# Substitutions in a nanobody against an Aphidini myb/SANT-like protein

The target is a putative alcohol dehydrogenase transcription factor myb/SANT-like protein from Aphidini, possibly a single domain of it.

Target sequence: MSSSKKEWTIDETHKLISDYENNPCLWNPKDIKYKDKLARGEAVRQLAVSFNTSECEIQRKLYGLRNQHAGETRKEKITRTGQGADEMYKSKWIYFESLKFLSTEGNVGRKL

Starting nanobody, numbered sequentially along the chain: EVQLVESGGGLVQAGGSLRLSCVASGISGRSYMSAWYRQPPGNERDWVATINNENTAYADSVKGRFTVSRDNAKNTLYLQMNSLEPEDTATYYCWDHKNSIWGQGTLVTVSS

Modelled complex:
Amino acid sequence: MSSSKKEWTIDETHKLISDYENNPCLWNPKDIKYKDKLARGEAVRQLAVSFNTSECEIQRKLYGLRNQHAGETRKEKITRTGQGADEMYKSKWIYFESLKFLSTEGNVGRKL
Amino acid sequence: EVQLVESGGGLVQAGGSLRLSCVASGISGRSYMSAWYRQPPGNERDWVATINNENTAYADSVKGRFTVSRDNAKNTLYLQMNSLEPEDTATYYCWDHKNSIWGQGTLVTVSS
């Protein structure tokens, strides 16, 4: 049976996150290429080629990472304000710190 | 300042071959030419081929006929174009992923 999804190791996921950070047109609304379809398309292609997978799989993986990071960020913000919170939440998700660059420019970007 | 210069374009008969080159100048080690695009007359710029360290990818319309390669020692990106068709007529641009810049383009005209 063929698989449409790549198996991502921890090391590969850290590498993807590092490469993602170095492609700010994919996540930073202030980047001059943020709305440049050709630049964004090439950035996704470069990632797909690097990981020997499809552009669709890269987009799926990045979308999942962004969504999880946004969810973890919301949990921390709720407990930090103290309203209705019983304890401080600190994310234990292994990729949370490496995705911190999403918090400085925003947690939700355009579809890849 | 990095600048990209494409060369090797020209007029060729259908079925012929051309080899395009893209040379980066300026600050050494500050370039990463990774892709070829083309703009047919009156049309938008379309992706042709992408390369990184160990992998390549091609648009379906050029698979089996075009080969992208890079010589890091010469800081040069190549596109070998074989079995050229009139539909391959376009201005060909190289893309530097690190600097997010285009070259000035080299015109390829394929006559029947």

All structures and binding effects described here were computed, not measured in a laboratory.

## Candidate 1

The first substitution was N to D at position 55, in the nanobody's CDR2. The asparagine had rested against target V49 and hydrogen-bonded to its backbone.

The candidate underperformed in silico and could not be placed reliably on the target. Aspartate adds a negative charge and lacks asparagine's hydrogen-bond donor, and either could have mattered. The starting design remained the template, the design on which new candidates were built.

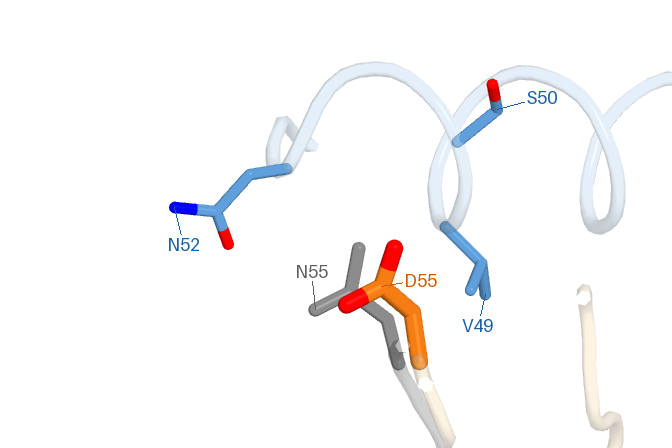
N to D at position 55 near target V49, S50 and N52, with the old side chain gray, the new one orange and target residues blue. Only one of the repeated predictions is pictured each time, with dashes for its possible hydrogen bonds; the text follows the consensus of the predictions, so the two can differ.

## Candidate 2

This candidate combined Y to F at position 32, T to L at 50, N to D at 52 and N to S at 55. Nanobody Y32 had grazed target Q46, while T50, N52 and N55 had hydrogen-bonded to target E42, S50 and V49, respectively.

Predicted binding was much weaker, with no dependable pose. Disrupting several polar contacts at once was a plausible cause.

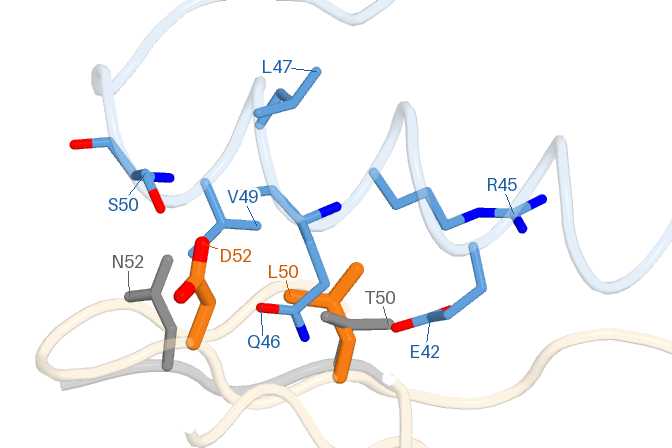
T to L at 50 and N to D at 52, overlaid on the earlier pose, with target E42, R45, Q46 and S50.

## Candidate 3

The substitutions were I to T at position 51, T to N at 56, W to S at 95 and H to T at 97. The nanobody's I51 backbone had bonded to target Q46, and T56 had brushed V49. In CDR3, W95 had covered target A39 and E42, while H97 had bonded to N23 and leaned on A43 and Q46.

Together they were predicted to destabilize the complex, and the pose became uncertain. Losing both aromatic rings may have left the target's helix poorly covered.

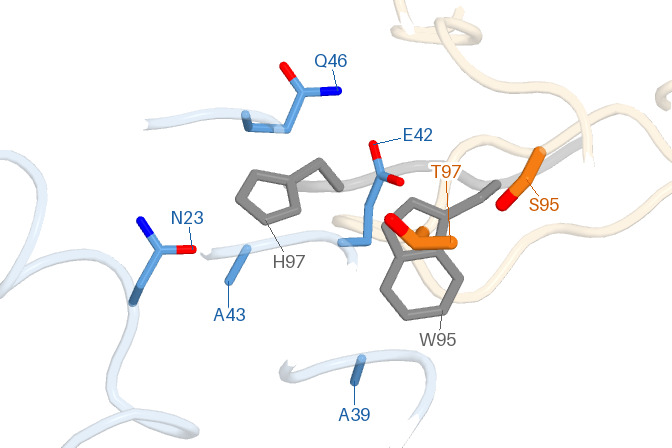
H to T at 97 and W to S at 95, with target N23, A39, E42, A43 and Q46.

## Candidate 4

N to G at position 55 removed the side chain that had bonded to target V49's backbone.

This candidate outperformed the template in silico and replaced it. Glycine hardly reached V49, but nanobody N52 gained hydrogen bonds to target Q46's side chain and backbone, and nanobody T50 settled against target R45. Glycine's small size and flexibility probably let CDR2 seat better.

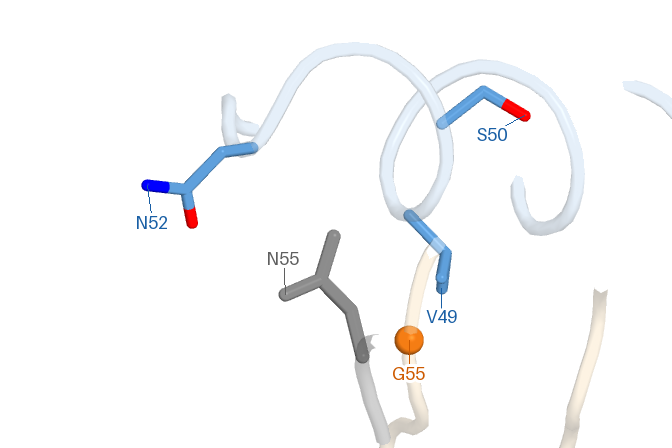
N to G at position 55, near target V49, S50 and N52.

## Candidate 5

Next came G to P at position 29, S to I at 31, S to G at 34 and N to R at 53. Only S34, in CDR1, had engaged the target consistently, by hydrogen-bonding to Q46.

The candidate was predicted to bind more tightly and became the template. Nanobody G34 bonded to target Q46 through its backbone, and M33 now lay against Q46 too, although the backbone bonds from nanobody I51 and S100 disappeared. A closer CDR1 fit may have helped, but no single substitution could be credited.

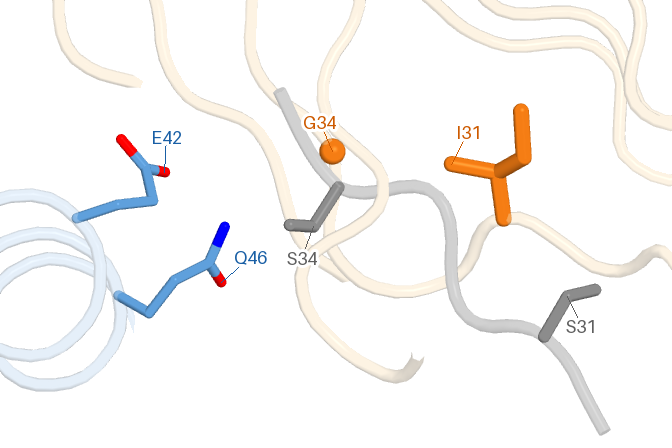
S to G at 34 and S to I at 31, with target E42 and Q46.

## Candidate 6

Here the substitutions were G to A at position 34, N to P at 52, T to L at 56 and H to N at 97. Nanobody G34 and N52 had bonded to target Q46, N52 also to S50, and H97 to N23. T56 had skimmed V49.

The combination underperformed in silico. Nanobody A34 and N97 kept their predecessors' bonds, and CDR1 newly reached target D19 and N22. However, P52 made no hydrogen bonds, and nanobody E54 left target S50. Those losses may have outweighed the gains.

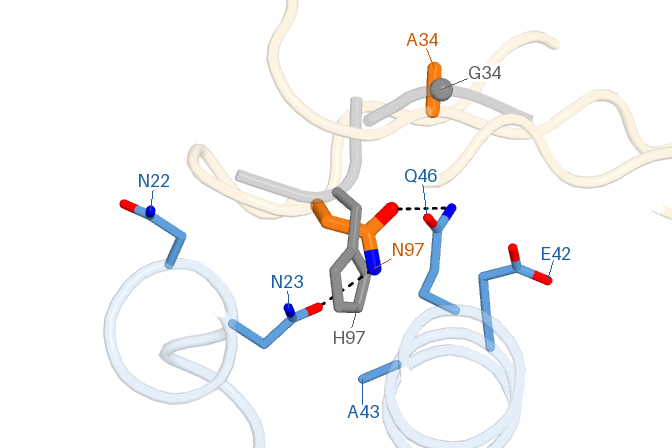
H to N at 97 and G to A at 34, with the old binder overlaid on the new pose, near target N23 and Q46.

## Candidate 7

This candidate carried M to V at position 33, G to L at 34, E to D at 54 and S to R at 100. The first two positions had contacted target Q46, and the others S50 and K33, respectively.

The set was predicted to destabilize the complex severely, and no trustworthy pose emerged. Leucine may have crowded target Q46, or arginine may have repelled K33.

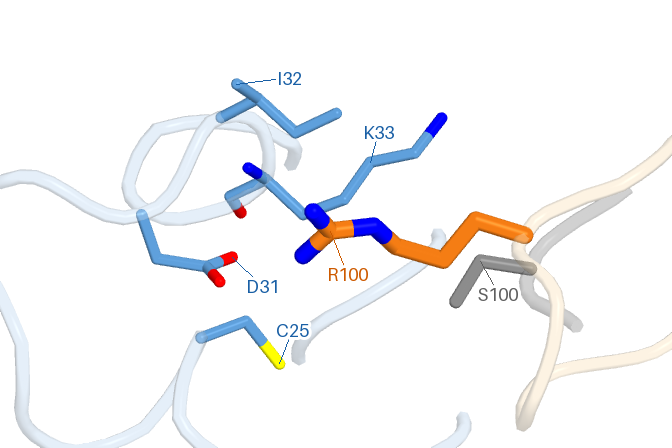
S to R at 100, overlaid on the earlier pose, with target D31, I32 and K33.

## Candidate 8

K to R at position 98 changed a CDR3 residue with no lasting target contact.

Predicted binding was essentially unchanged, so the template stayed. Arginine kept the charge and also stayed off the target. Nanobody I51 regained its backbone bond to target Q46, without evident benefit.

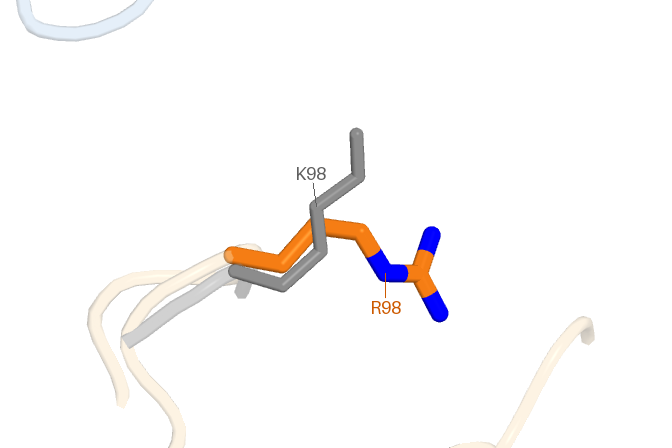
K to R at position 98, with no target residue close enough to draw.

## Candidate 9

T to I at position 56 altered a residue that only grazed target V49.

The candidate matched the template in silico and was not adopted. Nanobody I51's bond to target Q46 returned again, but the new isoleucine also just skimmed V49, probably burying too little surface to matter.

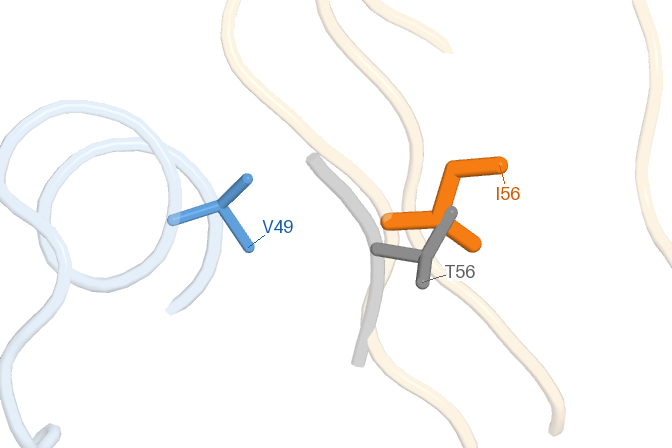
T to I at position 56, beside target V49.

## Candidate 10

N to Q at position 52 lengthened a side chain that had hydrogen-bonded to target Q46 and S50 and rested on V49.

This candidate was predicted to bind far more weakly. Glutamine touched the same residues but bonded to none, and nanobody E54 lost contact with target S50. The extra methylene probably pushed the amide out of register.

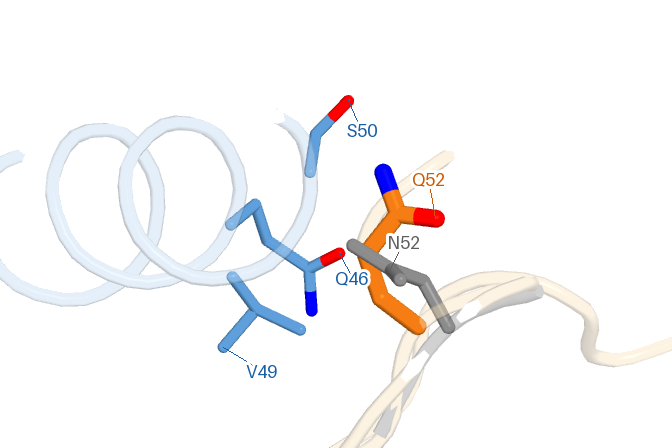
N to Q at position 52, with target Q46, V49 and S50.

## Candidate 11

S to V at position 100 replaced a small polar residue lying against target K33.

The candidate underperformed in silico. Valine still lay against K33, so the contacts did not explain the decline.

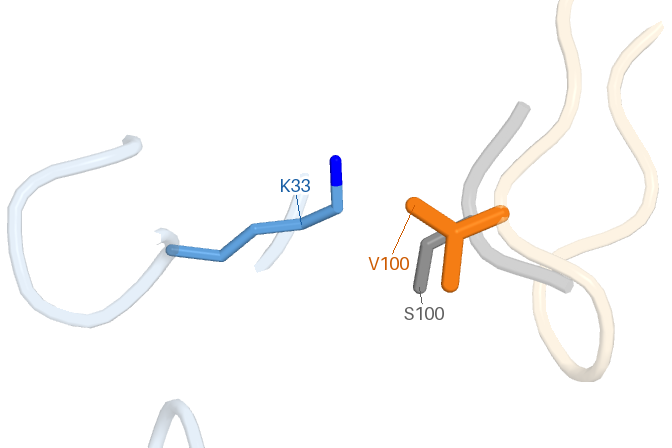
S to V at position 100, beside target K33.

## Candidate 12

The substitutions were G to L at position 34, I to E at 51, E to N at 54 and W to K at 95. Nanobody G34 had bonded to target Q46, which I51 had brushed. E54 had touched target S50, and W95 had covered A39 and E42.

Much weaker binding was predicted, with no settled pose. Bulk at 34 and the missing ring at 95 were both suspects.

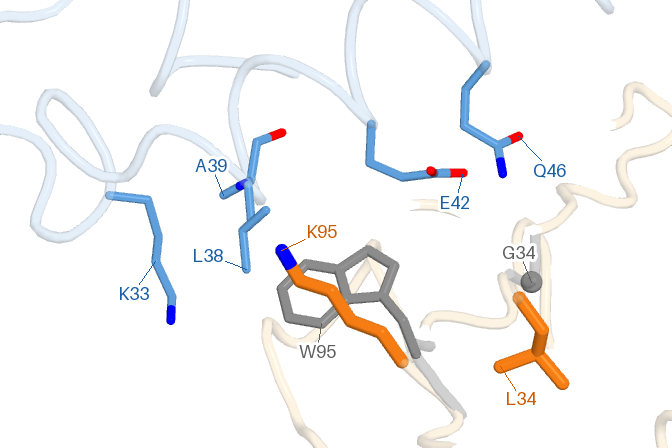
W to K at 95 and G to L at 34, overlaid on the earlier pose, with target A39, E42 and Q46.

## Candidate 13

G to E at position 55 added a side chain where glycine had scarcely touched target V49.

The substitution was predicted to destabilize the complex sharply. Glutamate pressed against V49, but nanobody N52 and E54 lost their hold on target S50, and nanobody T50 left target R45. It likely displaced the loop. Alongside the aspartate and glycine results, this suggested that small and uncharged suited the position.

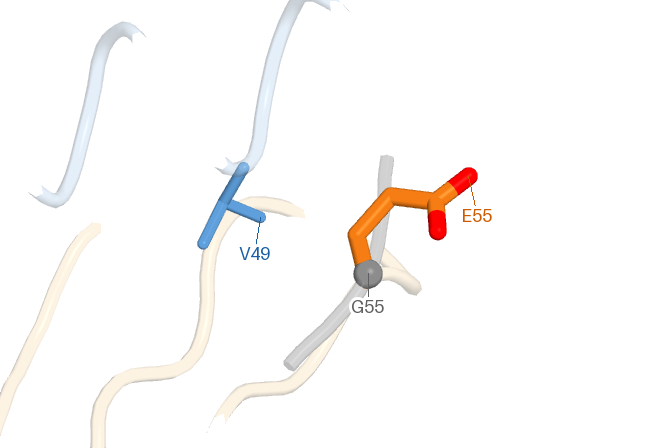
G to E at position 55, beside target V49.

## Candidate 14

W to N at position 95 exchanged the ring lying across target A39 and E42 for a short amide.

The candidate underperformed badly in silico and had no reliable pose. Tryptophan's broad face probably supplied packing that asparagine could not, consistent with the declines in candidates carrying serine or lysine here.

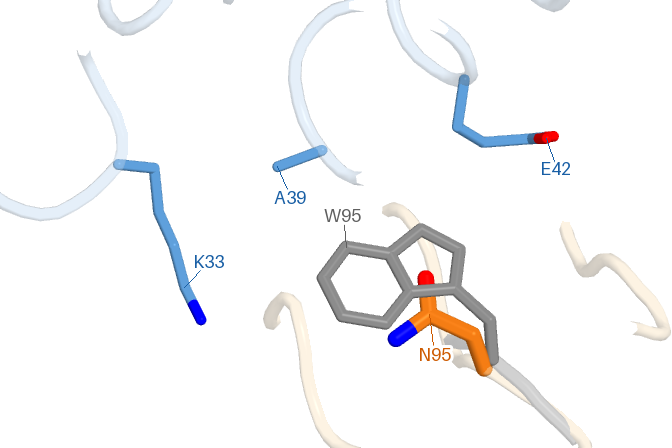
W to N at position 95, overlaid on the earlier pose, with target K33, A39 and E42.

## Candidate 15

G to P at position 34 changed a residue whose backbone had hydrogen-bonded to target Q46.

Predicted binding weakened drastically, and the pose could not be determined. Proline lacks a backbone NH and adds a rigid ring, so it may have broken that bond or crowded Q46.

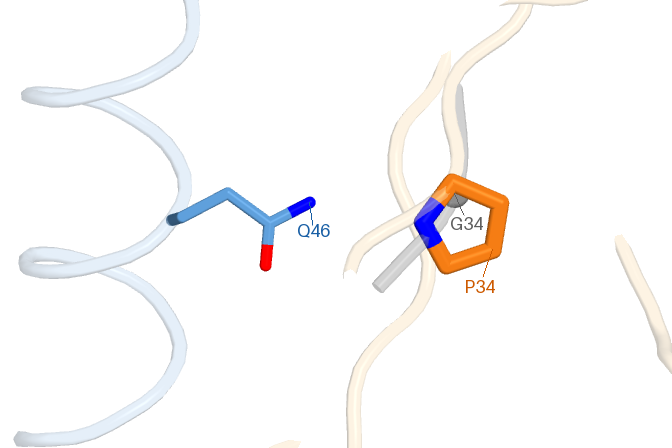
G to P at position 34, overlaid on the earlier pose, beside target Q46.

## Candidate 16

This candidate joined M to H at position 33, T to K at 50, G to V at 55 and T to Y at 56. Nanobody M33 had leaned on target Q46, and T50 had bonded to E42 while touching R45 and Q46. The other two had grazed V49.

It underperformed the template by a wide margin in silico, with no credible pose. The larger CDR2 side chains may not have fitted against the helix.

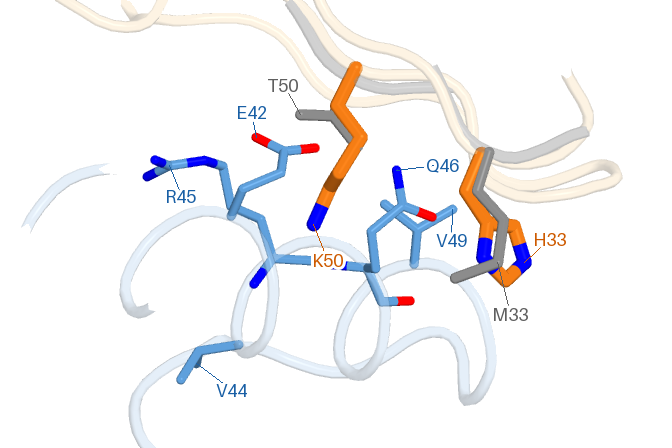
T to K at 50 and M to H at 33, overlaid on the earlier pose, with target E42, R45 and Q46.

## Candidate 17

S to G at position 28 trimmed a CDR1 residue that had no persistent target contact.

The substitution was predicted to stabilize the complex and was kept. Glycine stayed off the target too, so any benefit was presumably indirect, perhaps through loop shape.

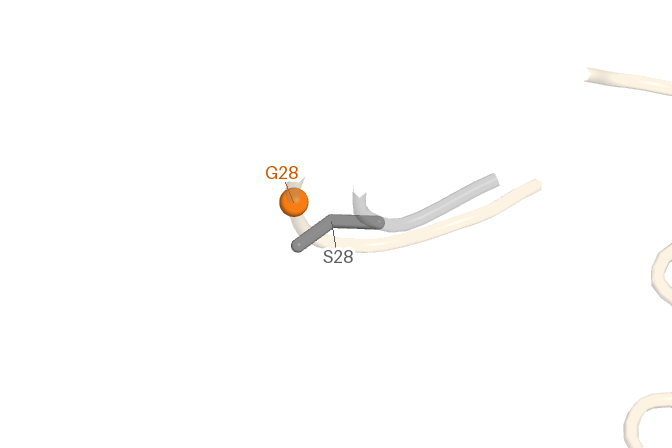
S to G at position 28, with no target residue close enough to draw.

## What the predictions favor

Candidate 17 was the best overall, combining its own substitution with those of candidates 4 and 5. It far outperformed the starting design in silico, with a confidently modelled interface.

Final sequence: EVQLVESGGGLVQAGGSLRLSCVASGIGPRIYMGAWYRQPPGNERDWVATINREGTAYADSVKGRFTVSRDNAKNTLYLQMNSLEPEDTATYYCWDHKNSIWGQGTLVTVSS

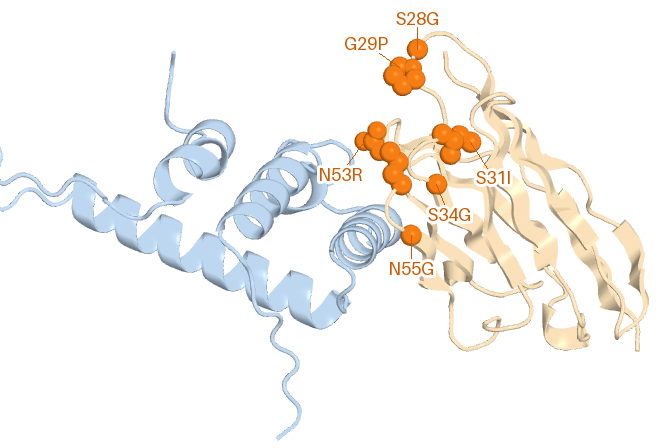
The final complex, with the target pale blue, the nanobody pale orange and side chains that differ from the start as orange spheres.

The interface centered on the target's helical stretch from L38 to S50, especially E42 and Q46. The predictions favor asparagine at nanobody position 52, bonding to target Q46 and S50, and tryptophan at 95, covering A39 and E42. They favor glycine at 55 for CDR2's fit, and a small residue at 34 whose backbone can bond to Q46.

Other nanobody residues look worth keeping, though none was tested alone. The hydroxyl-bearing Y37 and T50 bonded to target E42, H97 reached N23, E54 bonded to S50, and the aromatic W47 and W102 covered target R45 and L38, respectively.

Nanobody positions 56 and 98 each tolerated the lone substitution tried. The predictions argue against acidic residues at 55, glutamine at 52, proline and probably bulk at 34, valine at 100, and giving up the ring at 95.